Q: The target is a nuclear transport factor 2 family protein from Thalassotalea, and the binder is a nanobody, numbered sequentially along its chain. All structures and binding effects discussed here are computed predictions, and none has been measured.

Target sequence: MRVLRSFFIAFTLLTLSLQANAEAEFPPSFQPVIDIFSGLSDGDKDKVKNSVTDDFILLEQGEVWDLEITLSIVKGPIPRTNGFNIISSDIRDDLALYNYWTQSKIGEGDNPSVITWLESVVVVKTDQGWKLQQFHSTKVPPEKVPADLKVIEAR

Starting nanobody sequence: QVQLQESGGGLVQAGGSLRLSCAASGISISESEVAWYRQTPGKQRERIAIIFEDGIIRYVDSVKGRFTISRDDAKNTMYLQMNSLIPEDTAVYYCNLRLFRPLGIEEFWGRGTQVTVSS

This is the structural model for those sequences.
Amino acid sequence: MRVLRSFFIAFTLLTLSLQANAEAEFPPSFQPVIDIFSGLSDGDKDKVKNSVTDDFILLEQGEVWDLEITLSIVKGPIPRTNGFNIISSDIRDDLALYNYWTQSKIGEGDNPSVITWLESVVVVKTDQGWKLQQFHSTKVPPEKVPADLKVIEAR
Amino acid sequence: QVQLQESGGGLVQAGGSLRLSCAASGISISESEVAWYRQTPGKQRERIAIIFEDGIIRYVDSVKGRFTISRDDAKNTMYLQMNSLIPEDTAVYYCNLRLFRPLGIEEFWGRGTQVTVSS
């Protein structure tokens, strides 16, 4: 009886540790950000489309992209990993705001391209889950990237 | 709308030099990764030289010390100086431009220019 309870406690602690690691990485309302980046990495237009609202808008470097333009740049799979560091968030019942760093490693081999962005998003809760409504990104010159920047890779 | 135009290819004797140019229009190269590739018949296109966005330059071993990649952002043009040419350098040479966006990569290719190195 007591030995059986100790065995169940050890098994439960192992499963809680695995669940905690998976859930501790990012809030659920951040998942559309992870999904759009992984969709682009995989060349998966459906994943990109399902990550955003119909009125999705992207702002970058003096350009304004709607969903049609955003989907037009989705190509075949590319060797790209993406990591994130949330600076601040405001999470409400049906709206979330995030400010965060993104760092991507692009290309195979020993010398991938390492690109860093500062990003701001509006995420909204729909009947189909959380989706990106607005995405703003600024590319960060390498010399302005904090030396102590740490990102968490996610797919 | 975005176009890359190579020039400076041709026939050259072994030991000679060529300078390839690649002029870009419809996009600025100043915040892009720039590279040169080459392709011989029956082989895959090989990247031989690159300038990364942070200004780091890399070459494959077969061209290191003989070839120099450079860029002139004011002229929107990239270059490949090719010295001490050997017959194995005979290929079609392509310029390549990559613009990294958070949500994608825009990649552009030139049409290629033939380099033929005679023994």

The first candidate carries P102→A, in CDR3. P102 lies against F37, E60, W117, F135 and S137 of the target, and its backbone hydrogen-bonds to R80. What does the mutation do?

A: It is expected to enhance affinity, so A102 joins the parent sequence. The smaller side chain keeps contact with W117 and F135 only, but the backbone now hydrogen-bonds to E60 as well as R80. Neighbouring R101 loses its salt bridge with E60 and keeps the one with E63. A likely reason for the gain is that alanine leaves the backbone freer to hydrogen-bond than proline does.

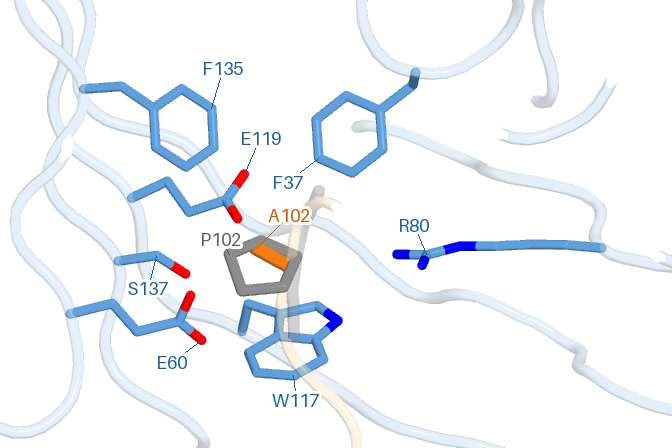
P102→A in close-up, with the old side chain gray, the new one orange and target residues including E60, R80, W117 and F135 blue. Here and below, any dashes link polar atoms that lie close in one sampled model; a bond that most other predictions lack is treated as absent in the text.

Q: Next is F52→H, in CDR2. F52 makes only light contact with the target's N111 and S113. Does histidine change anything?

A: Affinity is expected to stay about the same, and the parent sequence keeps F52. Histidine makes similarly light contact with N111, P112 and S113. With so little gained or lost, a flat result is unsurprising.

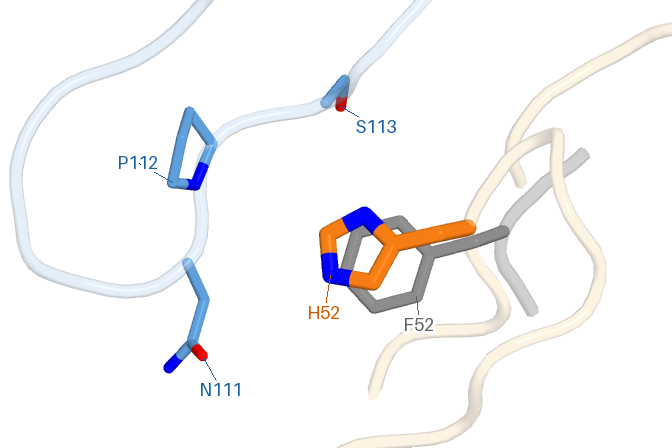
F52→H beside target residues N111, P112 and S113.

Q: The next candidate combines R101→D + A102→R, which moves the arginine one place along CDR3. In the parent sequence, R101 rests on E60 and W65 and forms a salt bridge with E63, while A102 touches W117 and F135 and has backbone hydrogen bonds to E60 and R80. Does the shifted arginine serve as well?

A: No, the pair is expected to reduce affinity, and neither mutation is kept. R102 does recover the salt bridge with E63 and contact with E60 and W65, but its backbone no longer bonds to R80, and L103 loses contact with I36 and L40. D101 also sits near E60, so repulsion between two acids may contribute. The two effects can't be separated.

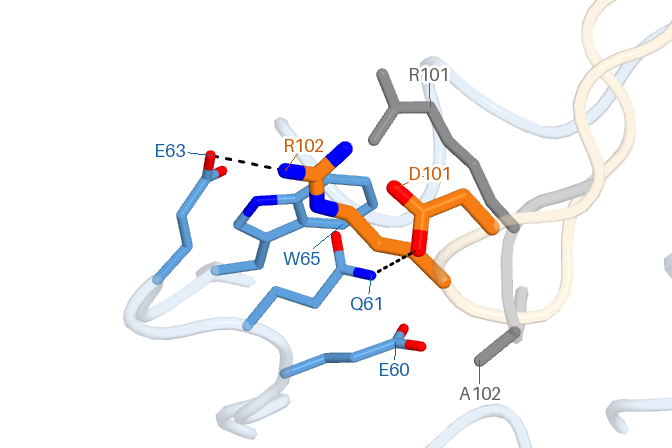
R101→D + A102→R near target residues E60, Q61, E63 and W65, with the old binder laid onto the new pose.

Q: L99→N is also in CDR3. L99 grazes K139 of the target and does little else. What does a polar side chain do there?

A: Predicted affinity is essentially unchanged, so L99 stays. N99 forms a hydrogen bond with the target's Q61, and R101 gains contact with Q61 too. The contacts don't explain why these additions bring no benefit.

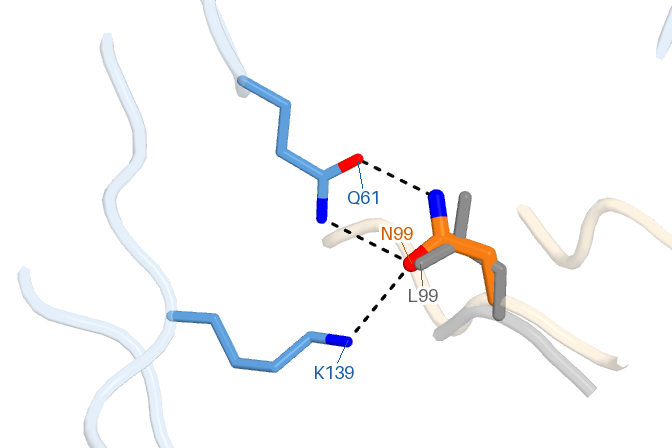
L99→N with target residues Q61 and K139.

Q: Now F100→D + A102→G, together. F100 lies against I106, S113 and I115, with a backbone hydrogen bond to K139. A102 has its contacts with W117 and F135 and its backbone bonds to E60 and R80. How does this candidate fare?

A: It is expected to reduce affinity greatly, and both mutations are dropped. The model can't place either new residue reliably, so there are no contacts to reason from. One plausible factor is the negative charge of D100 where the phenylalanine met two isoleucines, but the pair doesn't show which mutation does the harm.

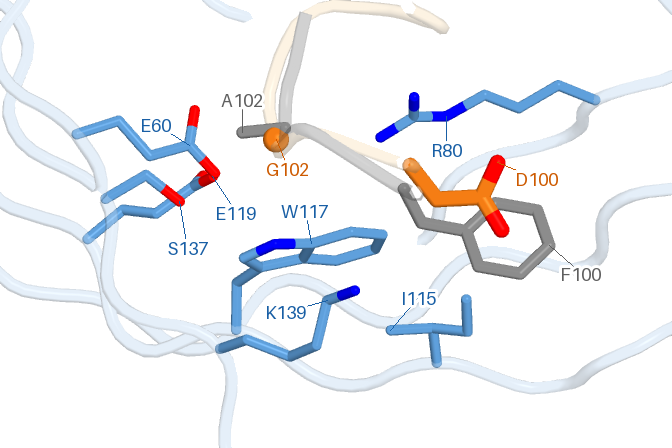
F100→D + A102→G near target residues including E60, R80, I115 and W117.

Q: Another pair: F52→Y + R101→F. F52 still makes only light contact with N111 and S113. R101 rests on E60 and W65 and holds the salt bridge with E63. Is giving up that charge affordable?

A: Apparently so: the pair is expected to enhance affinity, and both mutations enter the parent sequence. The side chain of Y52 hydrogen-bonds to the backbone of N111, and F101 spreads over E60, Q61, E63 and W65. I105 loses its contact with I78. The new hydrogen bond and the broader aromatic contact may together outweigh the lost salt bridge, though the pair doesn't reveal each one's share.

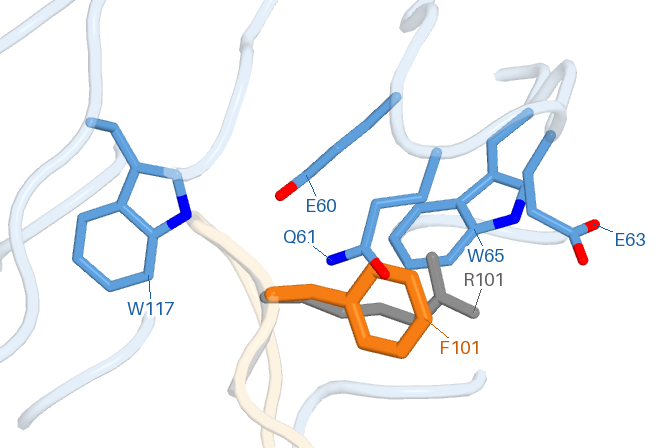
R101→F, one of the two mutations, near target residues E60, Q61, E63 and W65.

Q: A102→P restores the starting residue in this changed setting. A102 now touches F37, W117 and F135, with backbone hydrogen bonds to E60 and R80. What happens?

A: A large drop in affinity is expected, so alanine remains. P102 touches more of the target, adding E60 and S137, but its backbone keeps only the bond to R80. As with the first candidate, the likely reason is proline's limited ability to hydrogen-bond through its backbone.

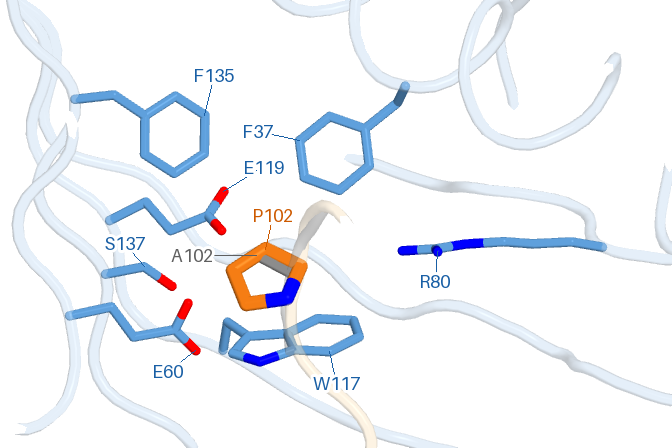
A102→P among target residues including F37, E60, R80 and W117.

Q: In CDR1, E33 hydrogen-bonds to S113 of the target. The mutation E33→D keeps the acid but shortens the side chain. Is that enough?

A: Not by this prediction: E33→D is expected to reduce affinity, and the parent sequence is unchanged. D33 still hydrogen-bonds to S113, so the listed contacts don't explain the loss. The shorter reach of aspartate may make for a poorer fit.

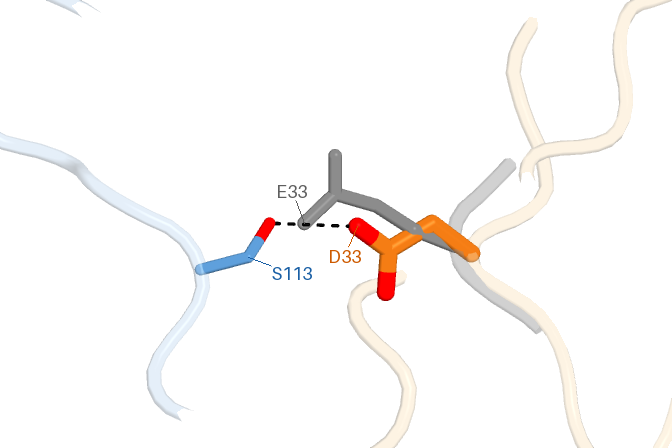
E33→D beside target residue S113.

Q: G104→P is next, in CDR3. G104 only brushes L40, I73 and R80. What does proline do in its place?

A: It is expected to cost a great deal of affinity, and glycine is retained. P104 does gain contact with W65 and I73, and the backbone of L103 picks up a bond to R80, but L103 loses F135. Proline's stiffness probably disturbs the loop more than its extra contact helps.

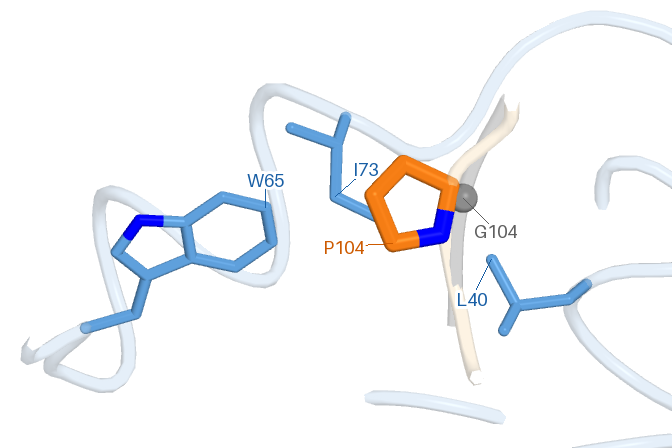
G104→P with target residues L40, W65 and I73.

Q: The next candidate pairs D54→Y in CDR2 with F100→R in CDR3. D54 touches P142. F100 lies against I106, S113 and I115, with backbone bonds to Q61 and K139. Can the two larger side chains be accommodated?

A: This candidate is expected to reduce affinity severely, and neither mutation is carried forward. Y54 reaches P141 and P142, and R100 keeps its backbone bonds and its contact with both isoleucines. Elsewhere, E31, E33 and Y52 lose their hydrogen bonds to K139, S113 and N111. Arginine's charge is likely a poor match for the isoleucines, but the share due to D54→Y is unknown.

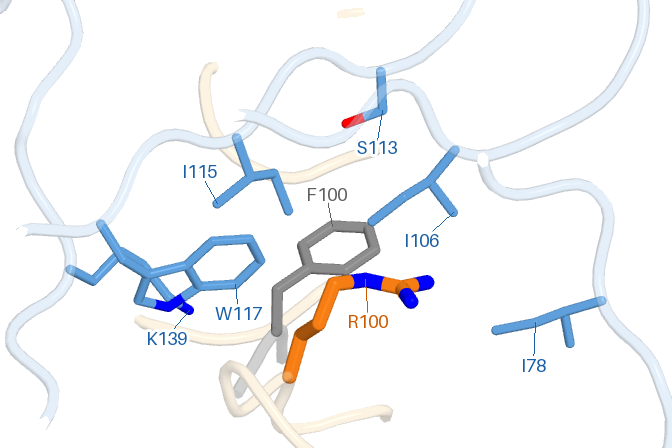
F100→R, one of the two mutations, near target residues including I106, S113, I115 and K139.

Q: Y52→S tests CDR2 by itself. The side chain of Y52 hydrogen-bonds to the backbone of N111. Does a small hydroxyl side chain suffice?

A: Serine is expected to reduce affinity, so Y52 stays. S52 has no steady contact with the target, and F100 loses its contact with S113. The side chain is probably too small to replace what tyrosine provides.

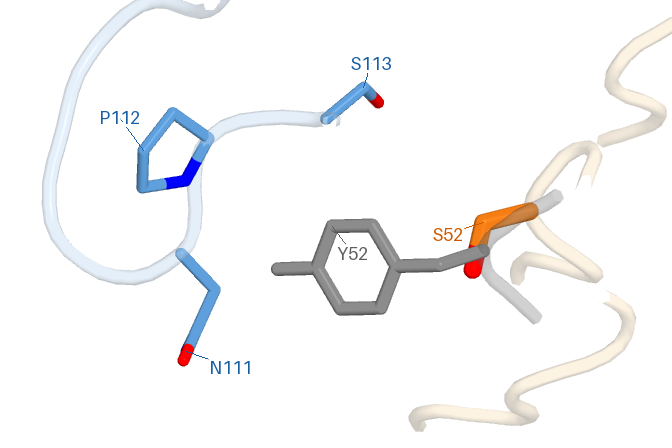
Y52→S near target residues N111, P112 and S113.

Q: F100→I keeps position 100 greasy but removes the ring. F100 still lies against I106, S113 and I115 and has backbone bonds to Q61 and K139. Is being hydrophobic enough?

A: Seemingly not, since the mutation is expected to reduce affinity, and F100 is kept. I100 touches I106, I115 and W117, but loses S113 and the backbone bond to Q61. Y52 also loses its bond to N111. Isoleucine may not fill the space of the flat aromatic ring.

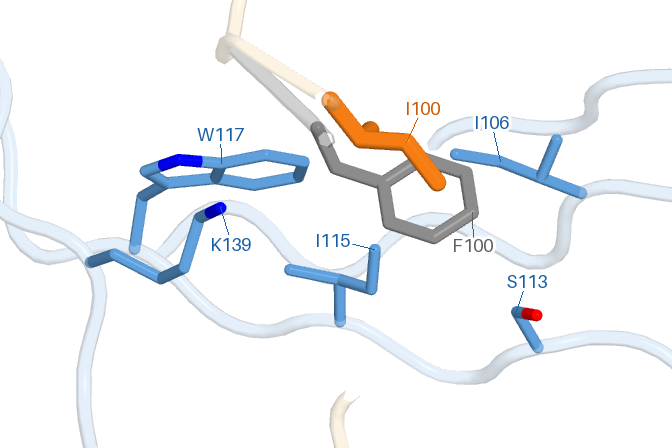
F100→I among target residues I106, S113, I115, W117 and K139.

Q: What of larger side chains, with F100→W + A102→L? F100 has the contacts just described, and A102 touches F37, W117 and F135 while its backbone bonds to E60 and R80.

A: Affinity is expected to fall sharply, and the parent sequence keeps both residues. W100 holds on to I106, S113 and I115 but not the backbone bond to Q61. L102 keeps both backbone bonds and adds contact with E119 and S137, while L103 loses F37 and F135. The added bulk may crowd L103 out of its place, though which mutation matters more is unresolved.

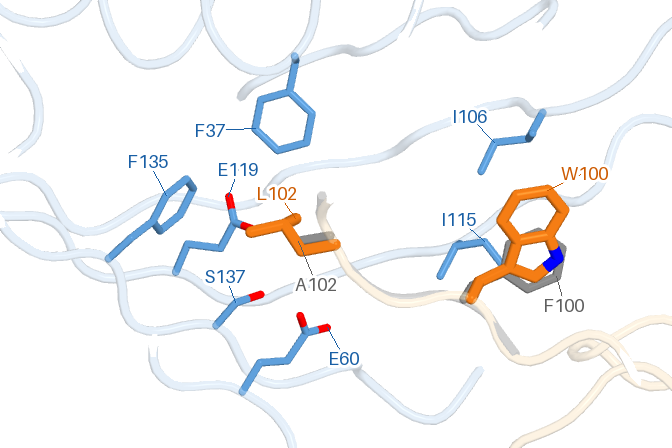
F100→W + A102→L near target residues including F37, I106, I115 and F135.

Q: F101→L is another exchange of a ring for a branched chain. F101 spreads over E60, Q61, E63 and W65. How does leucine compare?

A: It is expected to reduce affinity, so F101 remains. L101 touches only E60 and W65, and R58 in CDR2 loses its hydrogen bond and contact with N111. The smaller, non-aromatic side chain probably covers this patch less well.

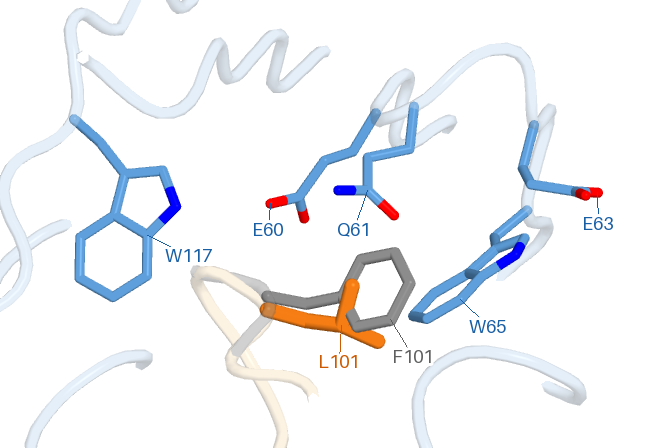
F101→L with target residues E60, Q61, E63, W65 and W117.

Q: Now two aromatic replacements at once: E33→F + Y52→W. E33 hydrogen-bonds to S113, and the side chain of Y52 to the backbone of N111. What is predicted?

A: A large loss of affinity, and both mutations are left out. Neither new side chain is positioned reliably in the model, so the contacts can't explain the result. Replacing the acid with a greasy ring may forfeit the bond to S113, but the effects of the two mutations remain entangled.

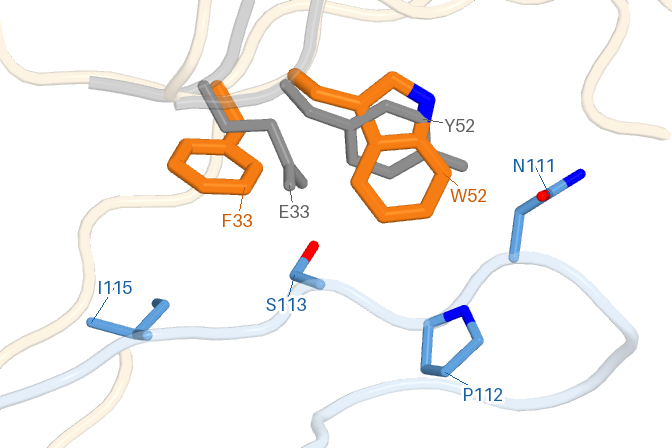
E33→F + Y52→W near target residues N111, P112, S113 and I115.

Q: The candidate F100→P + L103→T changes two CDR3 residues. F100 has its contacts with I106, S113 and I115. L103 sits among I36, F37, L40, L58 and F135. Do the substitutes hold on?

A: This pair, too, is expected to reduce affinity by a wide margin, and the parent sequence is unaltered. Again the model offers no trustworthy position for either residue. Threonine is smaller and more polar than leucine, a likely mismatch for that greasy pocket, but the harm can't be assigned to one mutation.

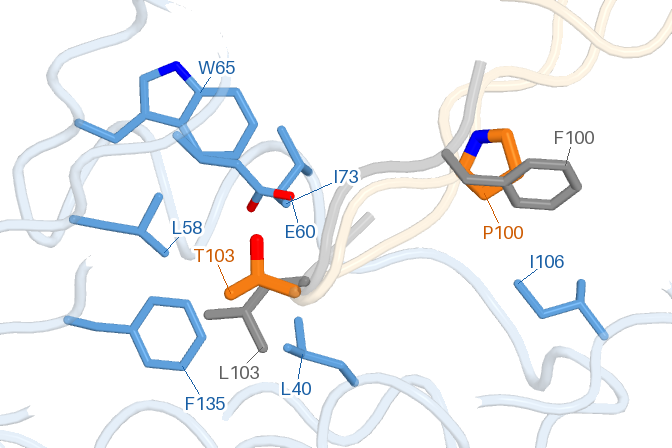
F100→P + L103→T among target residues including L40, L58, I106 and F135.

Q: Position 104 comes up again with G104→K. Glycine only brushes L40, I73 and R80. What does a long, positively charged side chain do?

A: It is expected to enhance affinity, and K104 joins the parent sequence. K104 forms a salt bridge with the target's E63 and lies against W65 and I73. L103 also gains W65, and Y52 gains contact with N111. The attraction between lysine and E63 is the likeliest reason, even though the binder's own acidic E106 now sits close to E63.

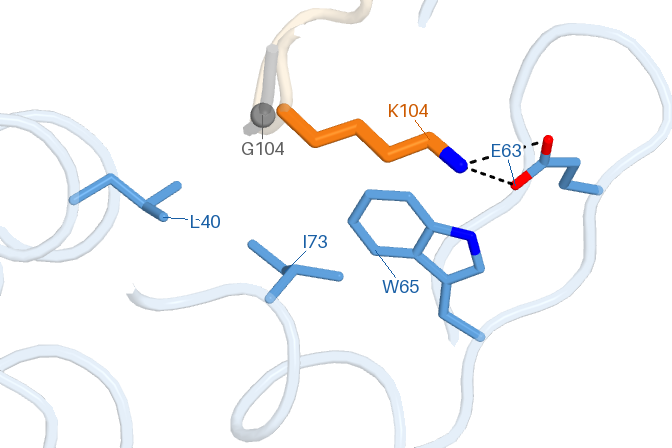
G104→K with target residues L40, E63, W65 and I73.

Q: Finally, Y52→Q. Y52 touches N111 and S113, and its side chain hydrogen-bonds to the backbone of N111. Can glutamine stand in?

A: Glutamine is expected to reduce affinity, so tyrosine stays. Q52 hydrogen-bonds to the backbone of P112 instead, while R98 loses its hydrogen bond to S113 and F100 its contact with the same residue. One polar bond seems not to make up for the lost aromatic contact.

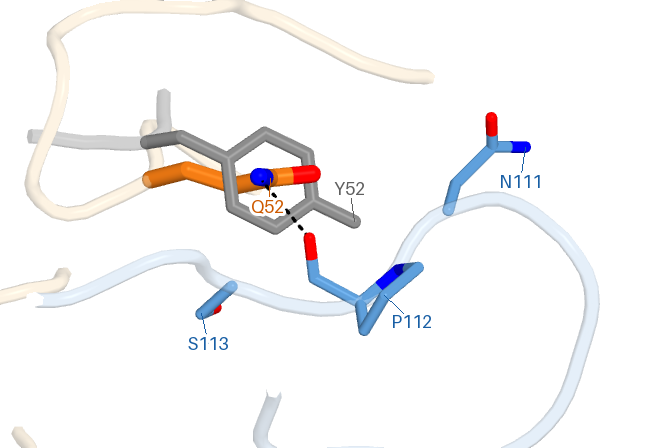
Y52→Q near target residues N111, P112 and S113.

Q: Which sequence is best overall?

A: The parent sequence as it now stands, with F52→Y + R101→F + P102→A + G104→K relative to the start. Its affinity is predicted to be far better than that of the starting nanobody.

Best nanobody sequence: QVQLQESGGGLVQAGGSLRLSCAASGISISESEVAWYRQTPGKQRERIAIIYEDGIIRYVDSVKGRFTISRDDAKNTMYLQMNSLIPEDTAVYYCNLRLFFALKIEEFWGRGTQVTVSS

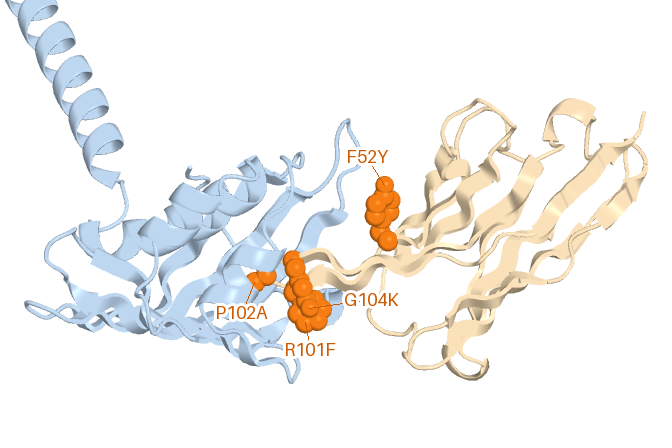
The whole final complex, with the target pale blue, the binder pale orange and the side chains that differ from the start shown as orange spheres.

Q: What, then, does this target want from a binder?

A: The predictions favor a CDR3 that carries most of the interface. Position 100 favors phenylalanine against I106, S113 and I115: isoleucine is worse alone, and aspartate, arginine, tryptophan and proline all appear in pairs that fail badly. Position 101 favors a broad aromatic side chain over leucine. Position 102 favors small alanine with its backbone free to bond E60 and R80; proline is the clearest thing to avoid, while glycine, arginine and leucine were tried only in losing pairs. L103 fills a greasy pocket, and its one replacement, threonine, came in a losing pair. Position 104 rewards a positive charge facing E63 and disfavors proline.

In the other loops, position 52 favors tyrosine, which combines a ring with a hydrogen bond to N111; serine and glutamine fall short. At position 33, glutamate is preferred to the shorter aspartate. Extra contacts alone are a poor guide, since both prolines gained some and still lost heavily.